# Side-chain replacements in a minibinder against a DUF1894 domain-containing protein

## The starting design and how it sat

The starting design was an 88-residue helical minibinder directed at a DUF1894 domain-containing protein. All structures and binding outcomes described here were computed, not measured.

Target sequence: MAEPSFTIPVRPTRTYPYSGGVEYEGETLFRLVPDAERSNDDLADLVETVLAAGPYRYGDFLNLPMALYLVRDEETHDVFRVSIRSGCIRFHVLPETDSEGLRAMYERIDDRTDVDWQVECETSEQ

Starting binder sequence: DLYIYILFFEKFSERFGLEELSDEEMFNLLIEMFVLVKEYLKERGEENPQKQVISVIREVLKEEKKEGKNSRLYRILKKVLDLFEKNQ

Predicted structure:
Amino acid sequence: MAEPSFTIPVRPTRTYPYSGGVEYEGETLFRLVPDAERSNDDLADLVETVLAAGPYRYGDFLNLPMALYLVRDEETHDVFRVSIRSGCIRFHVLPETDSEGLRAMYERIDDRTDVDWQVECETSEQ
Amino acid sequence: DLYIYILFFEKFSERFGLEELSDEEMFNLLIEMFVLVKEYLKERGEENPQKQVISVIREVLKEEKKEGKNSRLYRILKKVLDLFEKNQ
């Protein structure tokens, strides 16, 4: 199988609206879709195992009922988000995210299972 | 209730080892943290999530100052607050 490249077609940039705060212009999301149906709980266990074993610092927010992590890779210095929803693992691109960090995490996930992953890229522009 | 976000912030600081990062890395990571707090507030249906996030940052900053900390974290949090208030 050809390795997914995780090429980022739309890099989010920070904007500062007159109403205050920080918004992002542009969005790229990668969905890791397993070829066999997996529960969100199984995927969350897999992701947590990878995060705990790898070069990651990570945190969830307020013990939410869905798995949602902010992740920093201490080797690549990438920062990205990971979520699990609808039977998919989702990588959320942030301004500090490079393809190397996403590919590294994908490879660690793939190494821990016999699942064939399809990697789908979603974008939106502002 | 804002203090659940203060408890969250303390957990975040510990897990990420914020004091071990460069100033630039800490600044960027804190921005991403508070943007995600905004998204959380938006999913909860809060009327003005941007204004609420600014309030959260102000409360976190107040707690850092109140504990007598004259720390790198306090200084960088001030910069993060300034950024979120940039056009107000």

The binder's first two helices lay across the target's strands and an adjoining loop, placing nonpolar side chains against target Phe61, Leu62 and Leu70. Binder Glu20, Glu25 and Glu32 formed salt bridges with target Arg57, Arg72 and Arg14, respectively. The binder's third helix and C-terminal end met the target loop running from Tyr16 to Val22.

Each round made replacements in the binder and compared the result with the parent, the best design up to that point.

## Round 1: leucine in place of Glu32, valine in place of Ile54

Besides pairing with target Arg14, Glu32 hydrogen-bonded to Tyr24, touched Leu70 and Leu94, and lay near the like-charged Glu96. Binder Ile54 only grazed target Gly21. The modelled interface deteriorated, and the parent was kept. Leu32 rested against target Tyr24 and Leu94, while Val54 made no stable contact. Losing the carboxylate's polar bonds was a plausible cause, although the replacements were not separated.

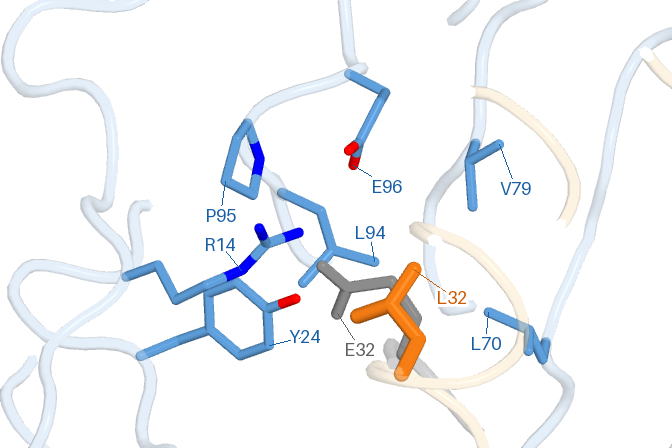
Leucine (orange) in place of Glu32 (gray), with target residues including Arg14, Tyr24 and Leu94 in blue. Throughout, dashed lines are the polar contacts of just the one model drawn; the text counts only contacts that most of the models share.

## Round 2: tyrosine in place of Phe8, glycine in place of Phe16

Phe8 lay against target Phe61 and Leu62, and Phe16 covered target Arg57 through Gly59, Leu70 and Arg72. The modelled interface held level, so neither replacement was retained. Tyr8 contacted target Gly59 through Phe61, and Gly16 had no lasting partner. Binder Phe12 reached target Arg57, perhaps compensating for the missing ring.

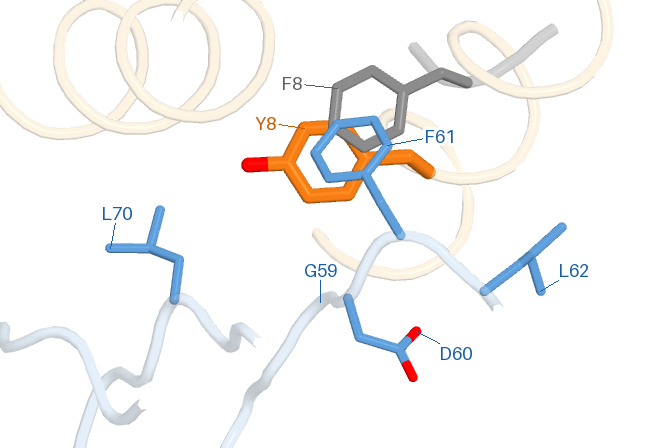
Tyrosine in place of Phe8, near target Gly59, Asp60, Phe61 and Leu62.

## Round 3: asparagine in place of Gln50

Gln50, in the third helix, touched target Gly21 and hydrogen-bonded to Glu23. With this replacement the modelled interface improved, and the design became the parent. Asn50 preserved those interactions and also contacted target Gly20, hydrogen-bonding to its backbone. The shorter amide probably fitted more closely against this glycine-rich loop, whose backbone was readily accessible.

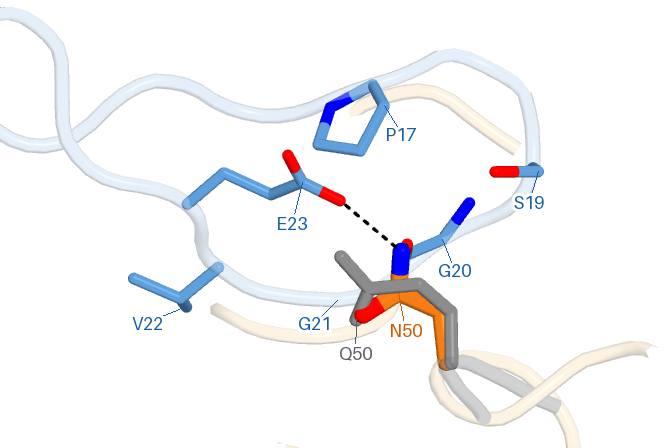
Asparagine in place of Gln50, beside target Gly20, Gly21 and Glu23.

## Round 4: leucine in place of Tyr40

In the new parent, Tyr40 of the second helix rested on target Phe61 and Leu64. The modelled interface was essentially unchanged, and tyrosine stayed. Leu40 reached the same residues, suggesting that nonpolar bulk sufficed without a ring or hydroxyl.

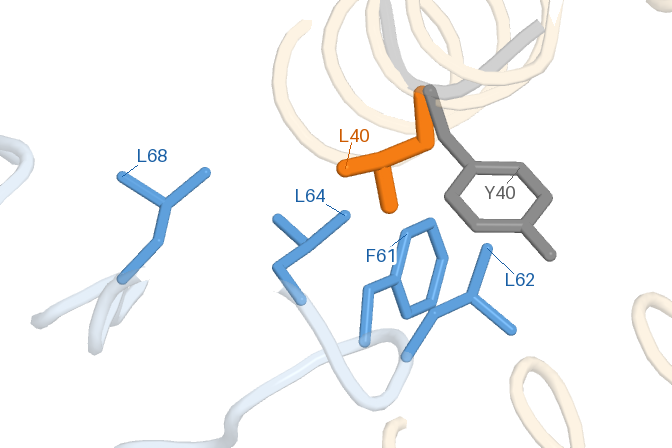
Leucine in place of Tyr40, facing target Phe61 and Leu64.

## Round 5: threonine in place of Val35

Val35 sat against target Vale22's position in the loop and against Tyr24 in the following strand. Little changed in the modelled interface, and the parent stood. The similarly shaped Thr35 kept both contacts and hydrogen-bonded to target Arg81, a gain possibly offset by the cost of removing water from its hydroxyl.

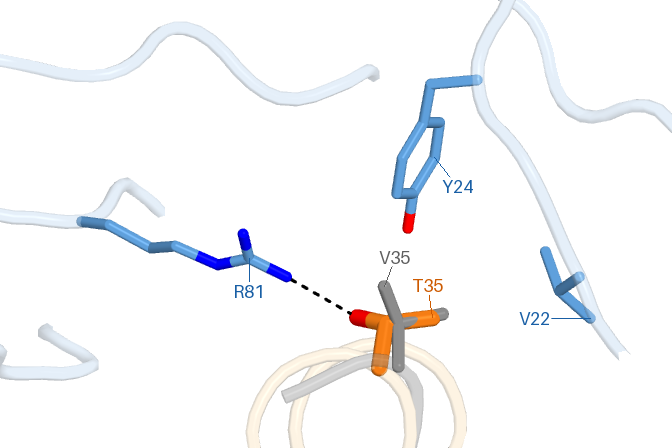
Threonine in place of Val35, among target Val22, Tyr24 and Arg81.

## Round 6: isoleucine in place of Phe16, tyrosine in place of Glu39

Phe16 spanned target Arg57, Tyr58, Leu70 and Arg72, whereas Glu39 merely brushed target Arg81. Together the replacements caused the modelled interface to deteriorate, and both were dropped. Ile16 retained contact with target Tyr58 and Arg72, adding a backbone hydrogen bond to the latter, and Tyr39 leaned on Arg81. Binder Glu20 took over from Glu25 in pairing with target Arg72. The loss could not be assigned to either replacement.

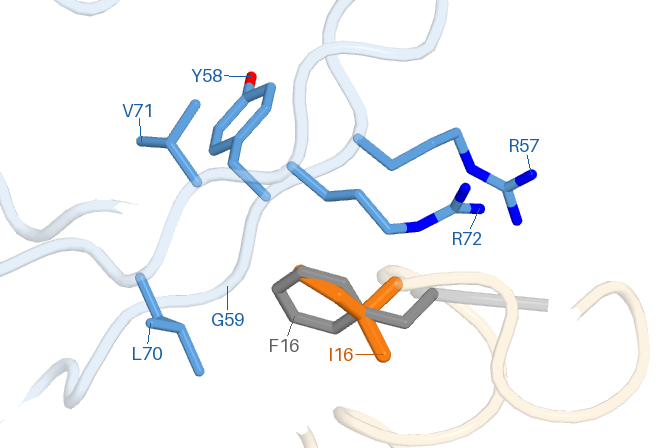
Isoleucine in place of Phe16, near target Arg57, Tyr58, Leu70 and Arg72.

## Round 7: proline in place of Phe16, alanine in place of Leu36

Phe16 covered the strands around target Tyr58, and Leu36 touched target Phe61, Leu68 and Arg81. The modelled interface neither improved nor deteriorated appreciably, leaving the parent in place. Pro16 made only a backbone hydrogen bond to target Arg57, and Ala36 kept only Phe61. Binder Ile4 and Phe8 gained contacts along target Gly59 through Phe61, so a repositioned first helix may have compensated.

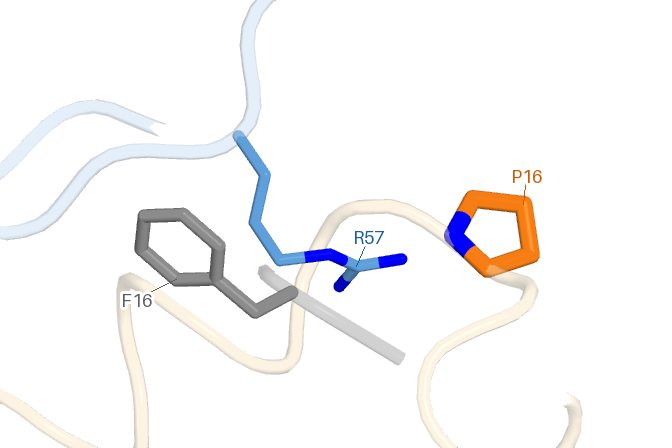
Proline in place of Phe16, near target Arg57, with the old binder laid onto the new pose.

## Round 8: proline in place of Glu32, glutamine in place of Lys51

Glu32 bonded to target Arg14 and Tyr24, while Lys51 scarcely reached target Ser19. This pair was discarded because the modelled interface deteriorated. Gln51 hydrogen-bonded to the backbone of target Ser19, but Pro32 offered only nonpolar contact with Leu70 and Leu94. The missing carboxylate was again a likely contributor, and proline may also have strained the helix.

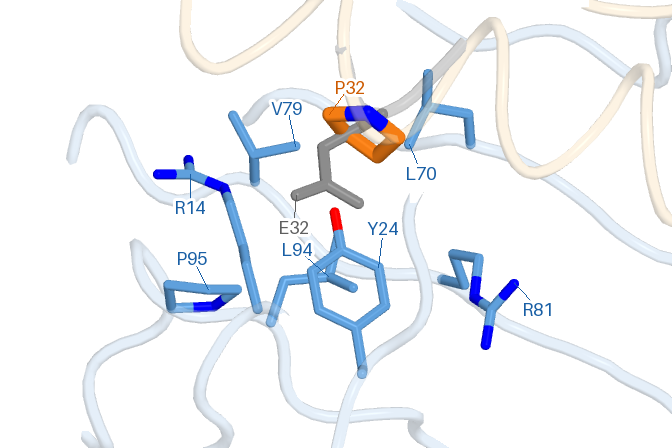
Proline in place of Glu32, near target Arg14, Tyr24, Leu70 and Leu94.

## Round 9: glutamine in place of Glu14

Binder Glu14, in the first helix, had only marginal contact with target Arg57. The modelled interface stayed much as it was, and the replacement was not adopted. Gln14 was equally peripheral, so the charge here apparently mattered little.

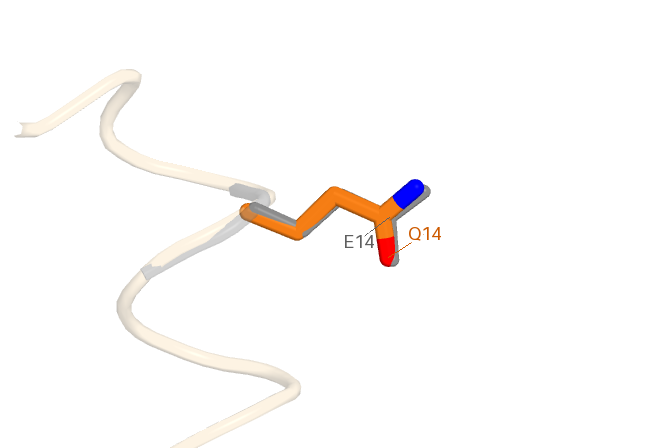
Glutamine in place of Glu14, with no target residue close enough to be drawn.

## Round 10: threonine in place of Arg15, tryptophan in place of Tyr40

Arg15 hydrogen-bonded to target Arg57 and Tyr58 and formed a salt bridge with Asp60; Tyr40 touched target Phe61 and Leu64. No clear change in the modelled interface followed, and the parent remained. Thr15 kept the backbone bond to target Arg57 and met Phe61, while Trp40 lay on Leu62 and Leu64. Added nonpolar contact may have balanced the lost polar bonds.

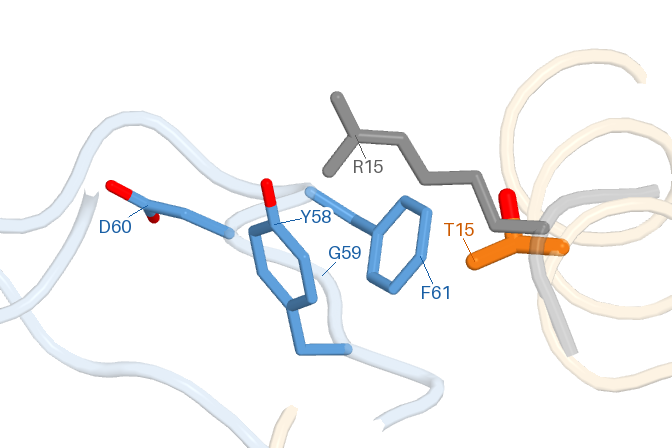
Threonine in place of Arg15, beside target Tyr58, Asp60 and Phe61.

## Round 11: leucine in place of Glu32

Leucine was now tried alone at the position that engaged target Arg14 and Tyr24. The modelled interface deteriorated sharply, and glutamate was retained. Leu32 touched target Tyr24, Leu70 and Leu94 but could form neither the salt bridge nor the hydrogen bond. Despite its partly nonpolar surroundings, the position appeared to need a polar partner for the target.

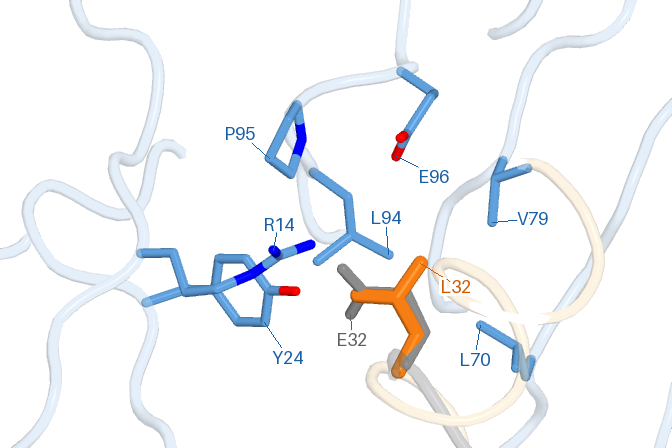
Leucine in place of Glu32, surrounded by target Arg14, Tyr24, Leu70 and Leu94.

## Round 12: leucine in place of Phe16, tyrosine in place of Leu21

Phe16 reached from target Arg57 across to Arg72, which Leu21, in the following binder loop, lightly touched. The modelled interface deteriorated, so the parent was kept. Leu16 contacted target Arg57 and Tyr58 but not Leu70 or Arg72. Tyr21 lay against target Arg72 and hydrogen-bonded to Glu74. The contacts did not reveal which replacement was responsible.

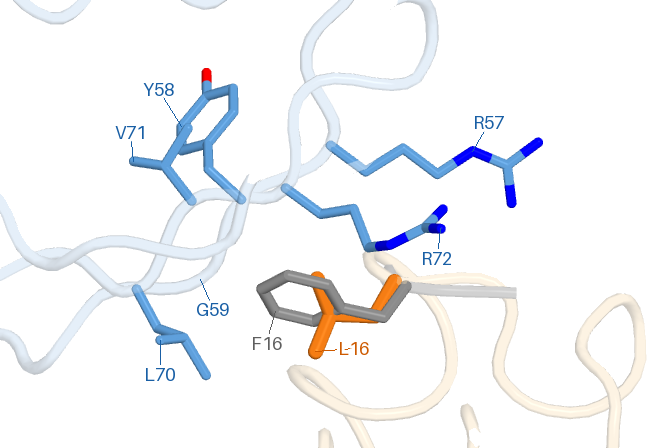
Leucine in place of Phe16, near target Arg57, Tyr58, Leu70 and Arg72.

## Round 13: tyrosine in place of Glu32

Glu32 held target Arg14 and Tyr24 while sitting close to the negative Glu96. Tyrosine made the modelled interface deteriorate and was not kept. Its ring spread over target Tyr24, Leu70, Val79, Leu94 and Pro95, and it hydrogen-bonded to Glu96. Yet target Arg14 lost both the salt bridge and its hydrogen bond from binder Asn28, which the wider contact apparently could not repay.

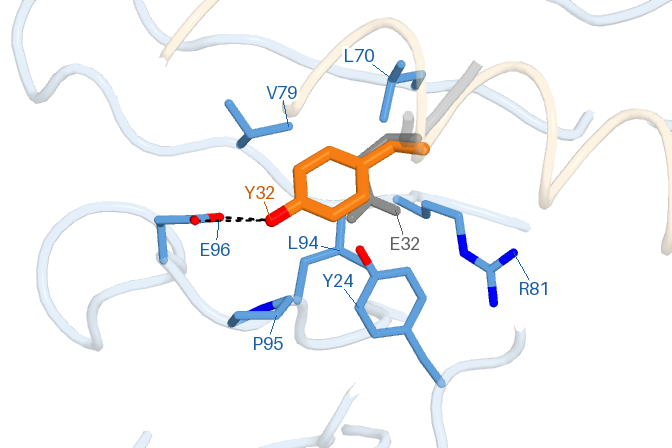
Tyrosine in place of Glu32, among target Tyr24, Val79, Leu94 and Glu96.

## Round 14: valine in place of Phe16

Here the ring covering target Arg57, Tyr58, Leu70 and Arg72 was replaced on its own. The result was a deterioration of the modelled interface, and phenylalanine stayed. Val16 reached only target Arg57 and Tyr58. Reduced coverage could not be the whole explanation, since glycine and proline had been tolerated, though with accompanying replacements and shifted neighbouring contacts.

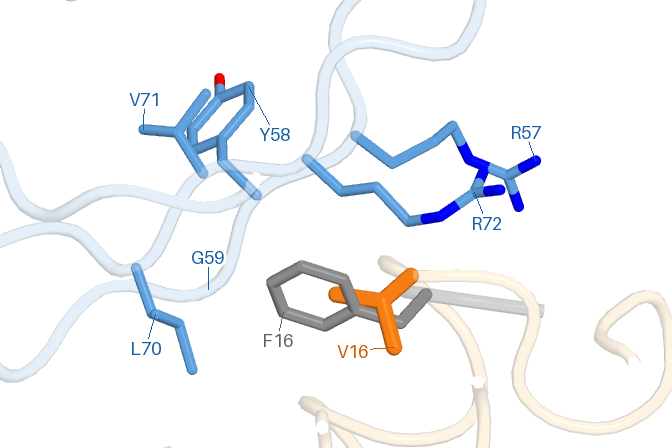
Valine in place of Phe16, near target Arg57, Tyr58, Leu70 and Arg72.

## Round 15: alanine in place of Glu32, phenylalanine in place of Leu36

Glu32 paired with target Arg14, and Leu36, a helical turn away, met target Phe61, Leu68 and Arg81. The modelled interface deteriorated, and neither replacement was carried forward. Ala32 made only a backbone hydrogen bond to target Tyr24, while Phe36 added Leu64 to the leucine's contacts. The lost salt bridge probably contributed, but the effect of Phe36 was not isolated.

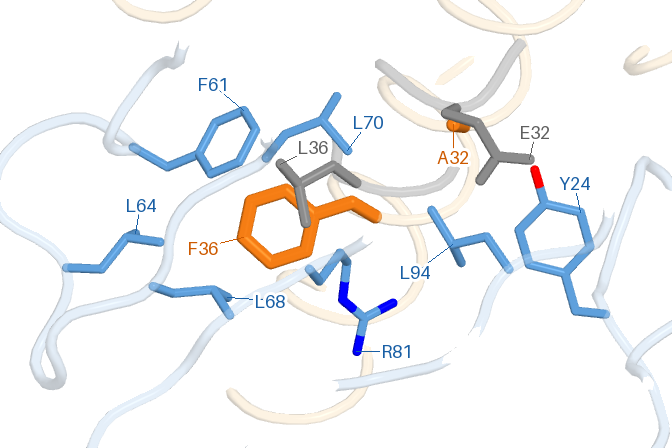
Alanine in place of Glu32 and phenylalanine in place of Leu36, near target Tyr24, Phe61, Leu64 and Arg81.

## Round 16: leucine in place of Asn28

Asn28 hydrogen-bonded to target Arg14 and touched Glu96. The modelled interface was about the same, so the parent stood. Leu28 kept only the contact with target Glu96. The hydrogen bond seemed dispensable, perhaps because binder Glu32 still engaged the arginine.

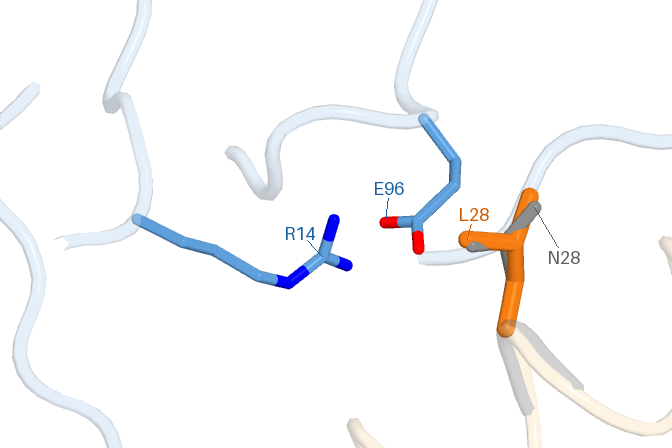
Leucine in place of Asn28, beside target Arg14 and Glu96.

## Round 17: methionine in place of Glu32

A flexible, uncharged side chain replaced the partner of target Arg14 and Tyr24. A large deterioration of the modelled interface followed, and the parent was kept. Met32 touched target Tyr24, Leu70, Val79, Leu94 and Glu96 without either polar bond. Filling the space was evidently no substitute for the carboxylate.

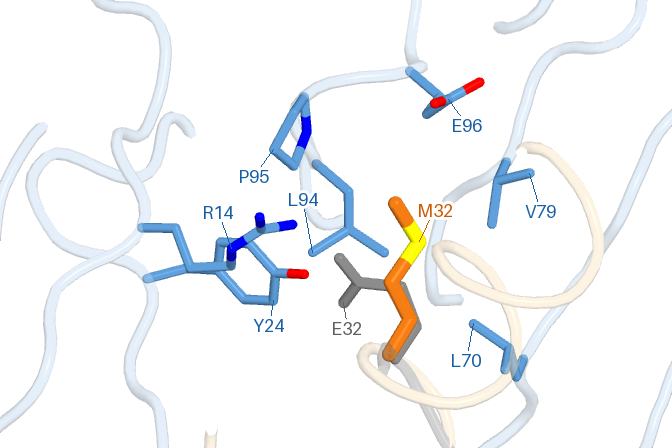
Methionine in place of Glu32, among target Arg14, Tyr24, Leu70 and Leu94.

## Round 18: phenylalanine in place of Tyr5, tryptophan in place of Leu83

Tyr5 had no persistent target contact in this parent, and Leu83, in the fourth helix, rested on target Tyr16. The modelled interface deteriorated, and both replacements were set aside. Phe5 reached target Phe61, and Trp83 stayed on Tyr16. Binder Asn28, Leu36 and Gln88 lost contacts, but no clear cause emerged.

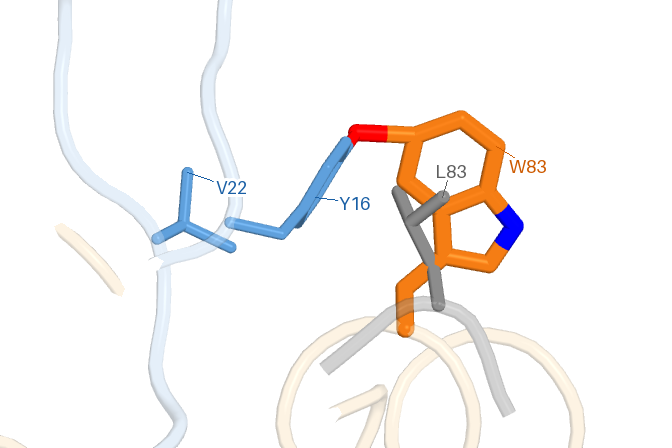
Tryptophan in place of Leu83, beside target Tyr16 and Val22.

## Round 19: aspartate in place of Glu32, phenylalanine in place of Met33

Glu32 bonded to target Arg14 and Tyr24 and touched Leu70, Leu94 and Glu96; Met33 grazed target Leu70. The modelled interface improved, and this design became the parent. Asp32 preserved the salt bridge, the hydrogen bond and contact with target Leu94, and remained near Glu96. Phe33 only skimmed target Phe61 and Leu70, but binder Lys11, Phe12 and Phe16 all gained contact with Phe61. The pair may have let the helices settle more favorably, though neither replacement could be credited alone.

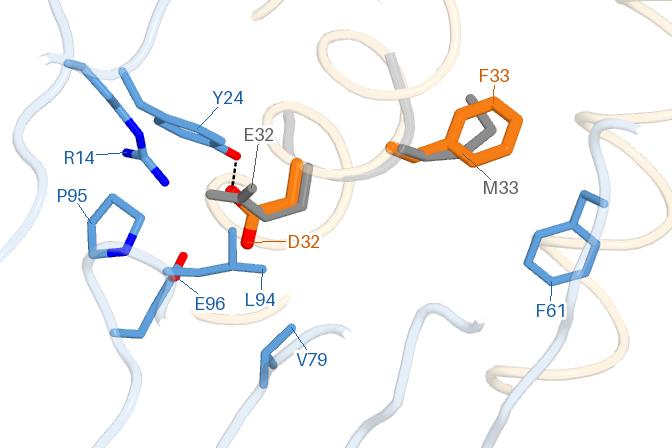
Aspartate in place of Glu32 and phenylalanine in place of Met33, near target Arg14, Tyr24, Phe61 and Leu94.

## The resulting design

The best design overall came from round 19 and carried Asn50, Asp32 and Phe33. Its modelled interface was greatly improved over the start and was predicted with confidence.

Final binder sequence: DLYIYILFFEKFSERFGLEELSDEEMFNLLIDFFVLVKEYLKERGEENPNKQVISVIREVLKEEKKEGKNSRLYRILKKVLDLFEKNQ

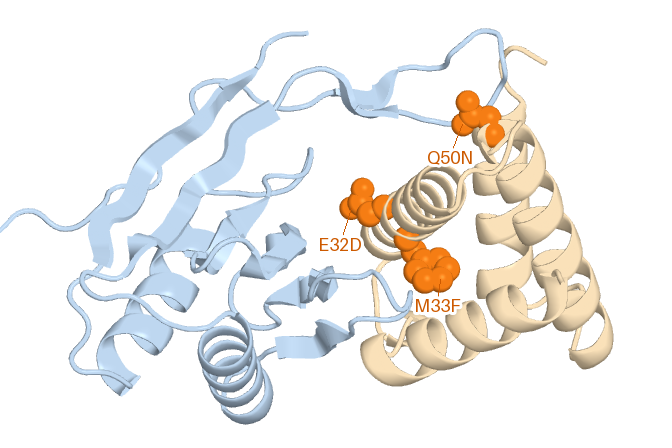
The final complex, with the target in pale blue, the binder in pale orange and the side chains that differ from the start as orange spheres.

## What this target wants from a binder

The predictions favored, above all, a carboxylate at binder position 32, facing target Arg14 and Tyr24. Every design with an uncharged residue there fared worse than its parent, despite the nearby nonpolar surface and the negative target Glu96. They also favored a short amide at position 50, able to hydrogen-bond to the backbone of the target's glycine-rich loop.

Around these sites, binder Phe8, Phe12, Phe16, Leu36 and Tyr40 covered the surface around target Phe61, Leu62 and Leu70. Acidic binder residues 20, 25 and 39 paired with target Arg57, Arg72 and Arg81, and the C-terminal end hydrogen-bonded to the loop backbone, although these interactions were not tested individually.

Phenylalanine was the safest predicted choice at position 16, where designs with branched aliphatic residues consistently lost ground. Positions 14, 28, 35 and 40 tolerated the alternatives tried. The predictions argued chiefly against giving up the charge at position 32 for broader nonpolar contact.